The target is an anti-sigma factor antagonist from Micromonospora.

Target sequence: MSVVGDRFVSMEQRDDRLHMEITVADHAVEMRATGEVDIATVGAFRSALWAAPARPALRLDLSGVSLLSAAGVRALVAAHLRVRARGGELVLLRPDPVVERVLRATGLHRVIPIVDPCSDRELVPC

Starting antibody Fv (heavy H: and light L: chains, each numbered sequentially; unprefixed residues are the target's): VH: QVQLQQPGAELVKPGTSMKLSCKASGYDITGHFMHWVKQRPGQGLEWIGMILPLLGFIKYNENFKSKATLTVDKSSSTAYMQFSSLTSEDSAVYYCVRDHDDESSSSLLLDYWGQGTTLTVSS VL: DIVLTQSPASLAVSLGQRATISCRASESVIWSGEIGLHWYQQKPGQPPKLLIFRASTLQSGIPVRFSGSGSRTDFTLTINPVEADDVATYYCHQGNPDSLTFGSGTKLEIK

The predicted pose of the binder on its target:
């Protein structure tokens, strides 16, 4: 589900399987995806990624994502290219093992950094 | 066994366009990055770009964006690099190179090299 | 772009001696938590051949007399002892997906 203006709560669909949260800061856009990214929800996923304003970083938290389809992976590729074209960096945070396996099997981890904030080098709560 | 077959030599006139081929065998060409590298005598190695067909991902070295176009034909398992308007500065050996397939590694690694095509651009 | 500066540009070493080749990066070659610095050997008329990846890991089939070391920006390839088969040009390479680059090469000759 993409982020929508002052009517987001009233416009939420009851069977939505994807929720997107966006927080904009000076140096980063923080985005969290929760639910499933598949053929039915990828439009909302793509729209949220596209709507992010330009910042040095777009940090996408995947910890709430239980399913990432091939269409979702392609949406991440498109987002990466767009963010790079605007001078920024897309970073993927905390993919659960199933999702991380998909990212690695497709080779996306070779061009988009994957960070686990629960490591000793991260200060973000798990 | 991974093999990348390239024609040994090509001789072309300036101003033409040319498509260099790299036929892959022993693996699925769509699932791995394929790189292209230029080498002029005495000038070392230059990365031209990479393509990952599975993701529709193509990235070029800025210096080659207007010179080269990368494609892959899945049905023939062949990667191509097409030149726009050749000049004598394009005379070089061109390698196709498959990236390694270790899913646990993050950095790109040029592991399997073709034998190279010696391109000569001469009147 | 990350510039890789190799030194020396050429060196001549007697058989059985140690050869040391340096590669210095203009900025860190660590990408996504991994050292992306690799070493290649190229003999005349042949494509480059991977010797060492991630600074210090020896590729399968490469003799143990090749070794690599280094950190973030400063890296070394060591050949000890040098054999006649080692006459070649050696390149360092870094695999940052935003800016893949090669060193200028070091030509090794036998005295």

The structures and binding effects described here are plausible, but all are computed rather than measured.

Problem: What follows from mutating H:Phe57 to Tyr (CDR-H2) and L:Gly36 to His (CDR-L1)?

Solution: Predicted affinity increases, and this design becomes the running best. The new tyrosine keeps phenylalanine's contact with Val111 but loses Leu81, while neither residue at L:36 steadily touches the target. Backbone hydrogen bonds from H:Ser105, H:Ser106 and H:Ser107 to Arg110 also disappear, so the contacts do not explain the gain.

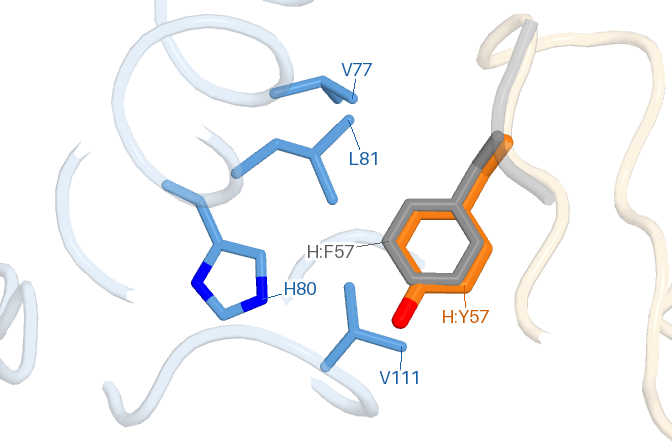
H:Phe57 to Tyr near Val77, Leu81 and Val111, with the old side chain gray, the new orange and the target blue. Dashes in these pictures mark polar contacts in a single prediction; the text follows the consensus of the predictions, so the two can differ.

Problem: How does the design fare with H:Leu55 to Gly (CDR-H2) and L:Pro97 to Glu (CDR-L3)?

Solution: Predicted binding is much weaker, and the running best stands. No reliable binding mode emerges. The leucine lay against Val77, Thr106 and Leu108, and the proline against Val111. Removing one nonpolar side chain and replacing the other with a charge probably undermines this packing.

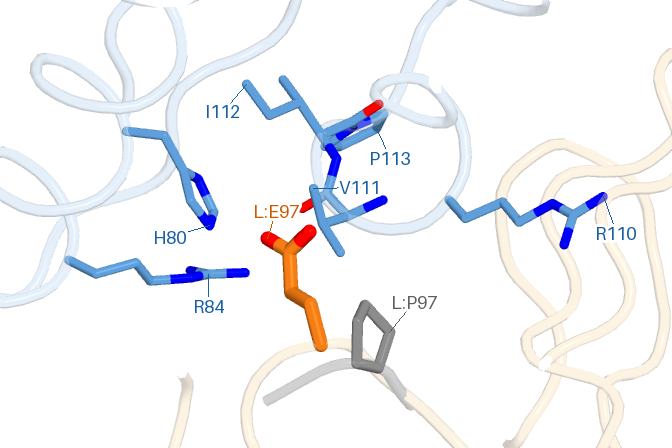
L:Pro97 to Glu, overlaid on the earlier pose near Arg84 and Val111.

Problem: What about H:Leu52 to Lys (CDR-H2), with H:Ser106 to Asn and H:Leu108 to Trp (CDR-H3)?

Solution: This design is predicted to bind more tightly and becomes the running best. Lysine hydrogen-bonds to the Thr106 backbone, which leucine only grazed. Asparagine turns serine's faint contact with His109 and Arg110 into packing. Tryptophan keeps leucine's Arg110 contact, reaches Val111 and hydrogen-bonds to the Arg110 backbone. Supplying donors for the target's backbone carbonyls may help, though no mutation is isolated.

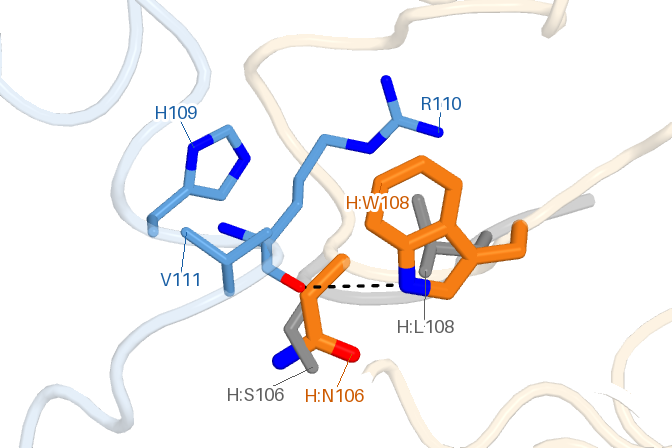
H:Leu108 to Trp and H:Ser106 to Asn beside His109, Arg110 and Val111.

Problem: What happens with H:Pro53 to Ala and H:Leu54 to Gly (CDR-H2), plus L:Trp31 to Tyr (CDR-L1)?

Solution: Predicted affinity decreases, so the mutations are dropped. The tryptophan spanned Arg110, Val111, Ile112 and Pro113, whereas the smaller tyrosine holds none of them, a likely cost. The heavy-chain pair had little contact to lose, but H:Lys59 now sits near the like-charged Arg84.

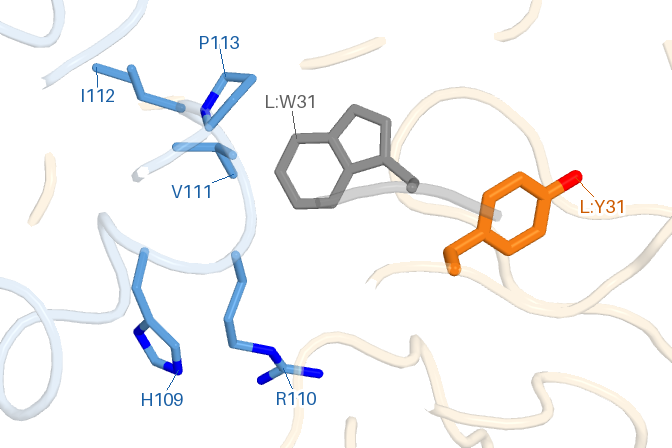
L:Trp31 to Tyr beside Arg110, Val111, Ile112 and Pro113.

Problem: How do H:Lys52 to Gln, H:Tyr57 to Gly and H:Trp108 to Phe affect binding?

Solution: They are predicted to be very harmful and are discarded. The placement becomes uncertain. Glycine cannot replace tyrosine's packing on Val77 and Val111, phenylalanine lacks tryptophan's hydrogen-bond donor, and the shorter glutamine may not reach the Thr106 backbone.

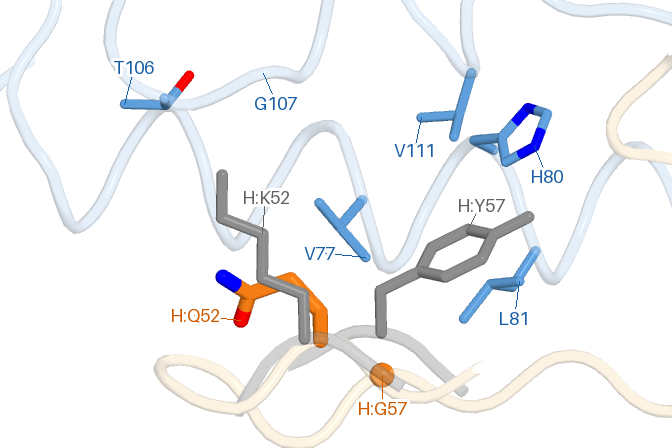
H:Lys52 to Gln and H:Tyr57 to Gly, overlaid on the earlier pose near Val77, Thr106 and Val111.

Problem: What comes of H:Phe33 to Tyr (CDR-H1), with H:Asp102 to Met and H:Asn106 to Arg (CDR-H3)?

Solution: The design is predicted to bind far more weakly and is set aside, with no dependable pose. The phenylalanine touched Val111, while the aspartate and asparagine bordered His109 and Arg110. Removing an acid and adding a base there may cause repulsion.

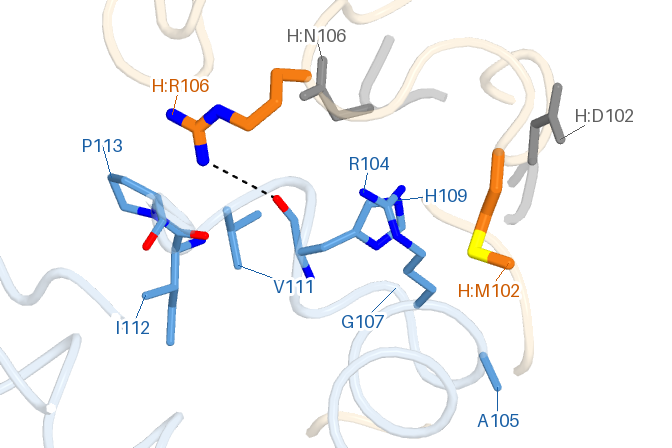
H:Asp102 to Met and H:Asn106 to Arg near Arg104 and His109.

Problem: What if H:Tyr57 to Trp joins H:Asp102 to Tyr and H:Ser105 to His in CDR-H3?

Solution: Predicted affinity decreases sharply, leaving the running best unchanged. The model finds no convincing complex. All three side chains grow, which may crowd the packing of H:57 on Val77 and Val111 or the backbone hydrogen bond from H:105 to His109.

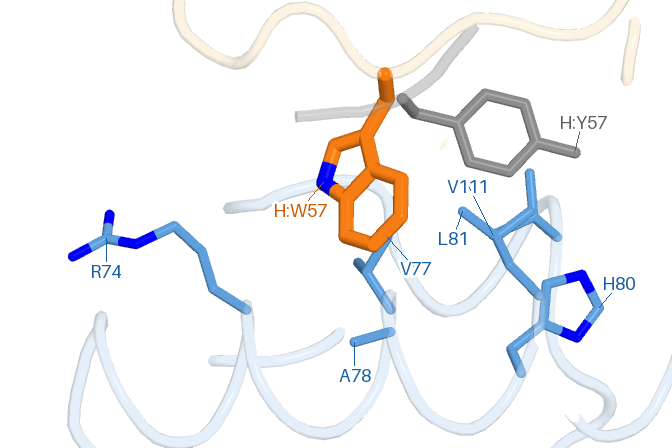
H:Tyr57 to Trp, overlaid on the earlier pose near Val77, Leu81 and Val111.

Problem: What is the effect of H:Phe33 to Asp, H:Gly56 to Leu (CDR-H2) and H:Asp99 to Gln (CDR-H3)?

Solution: The set is predicted to be strongly deleterious and is not kept. Its docking is unresolved. A charge replaces the ring against Val111, and neutral glutamine cannot preserve the Arg110 salt bridge. Leucine may also crowd Val77, which glycine only brushed.

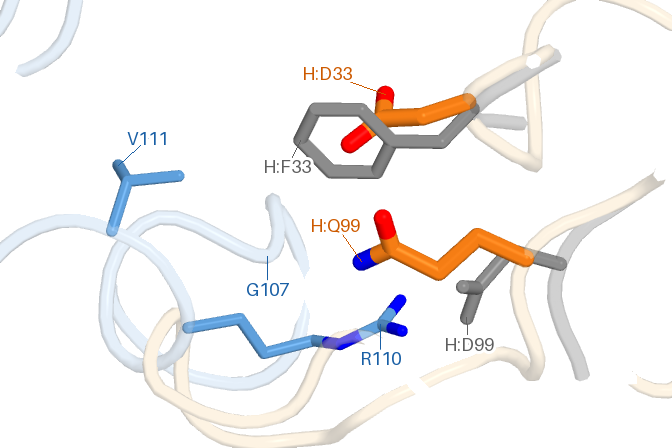
H:Phe33 to Asp and H:Asp99 to Gln, overlaid on the earlier pose near Arg110 and Val111.

Problem: How does H:Phe33 to Asp fare alongside H:Leu55 to Arg and H:Glu103 to Leu (CDR-H3)?

Solution: Predicted binding is far weaker, so the running best stays. Again no trustworthy pose forms. Charges replace nonpolar side chains against Val111, Val77 and Leu108, which is probably costly. The glutamate had contacted Arg104, Ala105 and His109, and the effect of replacing it cannot be separated.

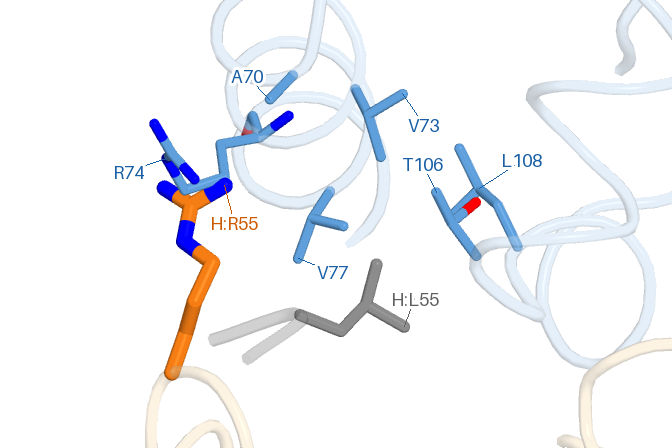
H:Leu55 to Arg, overlaid on the earlier pose near Arg74, Val77 and Leu108.

Problem: What results from H:Glu103 to Pro and H:Asp111 to Glu (CDR-H3), plus L:Ser32 to Lys (CDR-L1)?

Solution: The combination is predicted to be beneficial and becomes the running best. Proline preserves glutamate's backbone hydrogen bonds to Arg104 and His109 and its packing on Arg104 and Ala105, perhaps while stiffening the loop. H:111 stays clear of the target, and lysine trades serine's Pro113 contact for glancing ones with His109 and Ile114. Elsewhere, H:Phe33 gains Gly107 and H:Tyr57 regains Leu81, although H:Asp99 loses its salt bridge.

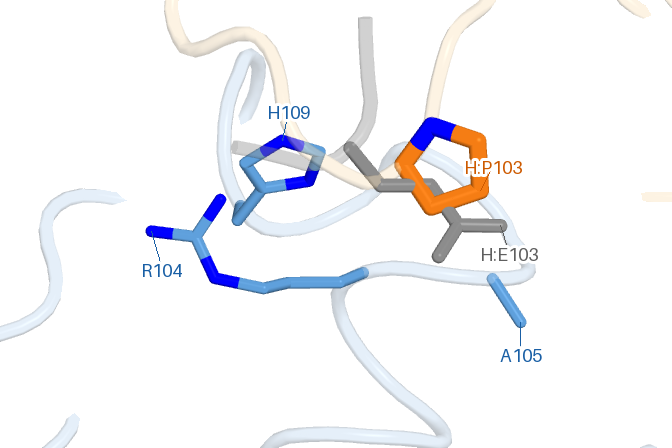
H:Glu103 to Pro beside Arg104, Ala105 and His109.

Problem: What do H:Asp102 to Gln and L:Lys32 to Phe do?

Solution: Predicted affinity decreases greatly, and both are dropped. Glutamine loses aspartate's backbone hydrogen bond to Arg110. Phenylalanine settles on Gly107, Leu108 and Val111, but in a shifted pose where H:Phe33 leaves Val111 and H:Tyr57 leaves Val77 and Leu81. The new packing apparently cannot compensate.

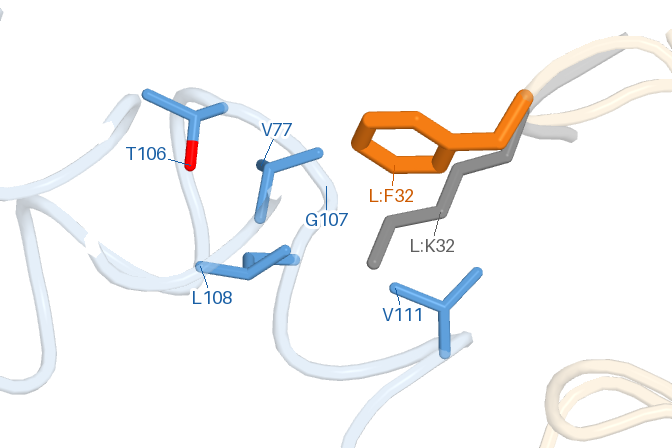
L:Lys32 to Phe near Gly107, Leu108 and Val111, with the old binder overlaid on the new pose.

Problem: How does binding respond to H:Tyr57 to Trp with H:Ser105 to Ile?

Solution: This design is predicted to bind much more weakly and is discarded. Tryptophan keeps Leu81 and Val111 but exchanges Val77 for His80. Isoleucine retains serine's backbone hydrogen bond to His109 but not to Arg110. H:Phe33 loses Gly107 and Val111, suggesting that added bulk disturbs the fit.

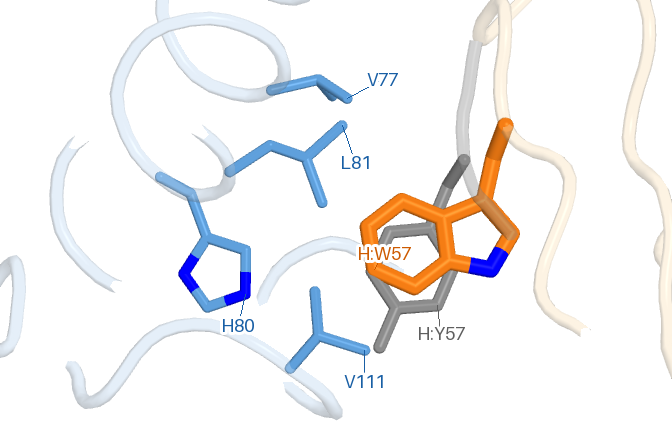
H:Tyr57 to Trp among Val77, His80, Leu81 and Val111.

Problem: What about H:Leu54 to Asn, H:Pro103 to Glu and H:Asn106 to Ser?

Solution: Predicted binding is weaker, and the running best holds. H:54 gains a backbone hydrogen bond to Arg74, and glutamate matches proline's contacts. However, serine loses asparagine's hydrogen bond to Arg104, while H:Asp102 and H:Ser105 lose theirs to Arg110. These losses may outweigh the gains, including the restored H:Asp99 salt bridge.

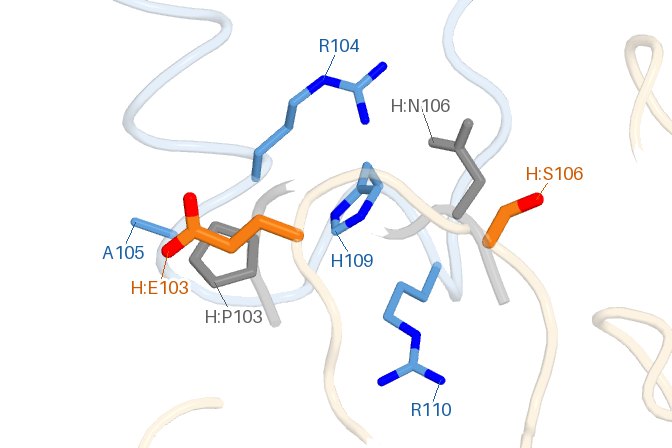
H:Pro103 to Glu and H:Asn106 to Ser near Arg104, His109 and Arg110.

Problem: What follows from H:Asn106 to Thr, H:Trp108 to His and H:Leu110 to Phe, all in CDR-H3?

Solution: They are predicted to be very harmful and are not carried forward. Threonine loses the Arg104 hydrogen bond. Histidine bonds to the Arg110 backbone but gives up tryptophan's Val111 contact, so ring size may matter. H:110 makes no steady contact either way.

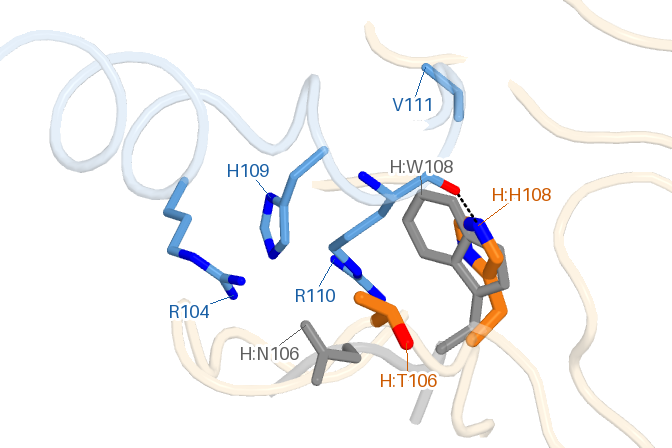
H:Trp108 to His and H:Asn106 to Thr near Arg104, Arg110 and Val111.

Problem: How does the design fare with H:Pro103 to Ile and H:Asn106 to His?

Solution: Predicted affinity decreases steeply, so the running best remains. Isoleucine keeps only proline's backbone hydrogen bond to His109, and histidine rests on His109 instead of bonding to Arg104. The Arg110 salt bridge passes from H:Asp101 to H:Asp99. The loop seems to fit less well around Arg104 and Ala105.

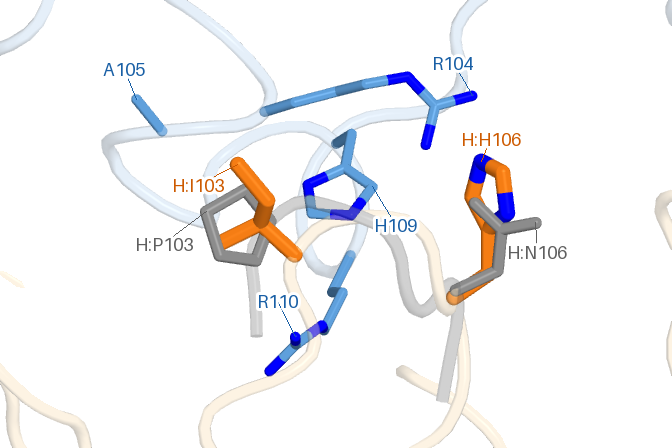
H:Pro103 to Ile and H:Asn106 to His near Arg104, Ala105 and His109.

The best design overall carries H:Lys52, H:Tyr57, H:Pro103, H:Asn106, H:Trp108, H:Glu111, L:Lys32 and L:His36. It has a confidently modelled interface and is predicted to bind far more tightly than the start.

Final sequence: VH: QVQLQQPGAELVKPGTSMKLSCKASGYDITGHFMHWVKQRPGQGLEWIGMIKPLLGYIKYNENFKSKATLTVDKSSSTAYMQFSSLTSEDSAVYYCVRDHDDPSSNSWLLEYWGQGTTLTVSS VL: DIVLTQSPASLAVSLGQRATISCRASESVIWKGEIHLHWYQQKPGQPPKLLIFRASTLQSGIPVRFSGSGSRTDFTLTINPVEADDVATYYCHQGNPDSLTFGSGTKLEIK

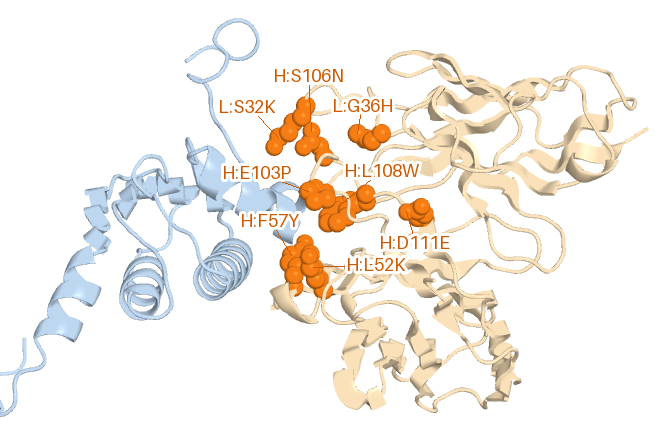
The final complex, with the target pale blue, the binder pale orange and mutated side chains as orange spheres.

The predictions favor covering the target's nonpolar Val77, Leu81 and Val111 with leucine at H:55 and aromatic rings at H:33, H:57 and H:108. They also favor polar partners along the stretch from Arg104 to Arg110: lysine at H:52 for the Thr106 backbone, asparagine at H:106 for Arg104, a CDR-H3 aspartate for Arg110, and backbone hydrogen bonds from H:Asp102, H:Pro103 and H:Ser105.

They disfavor charges against the nonpolar patch, glycine at H:55 or H:57, extra bulk at H:57 or H:105, and smaller rings at H:108 or L:31. Because every design changes several residues together, each preference remains an inference.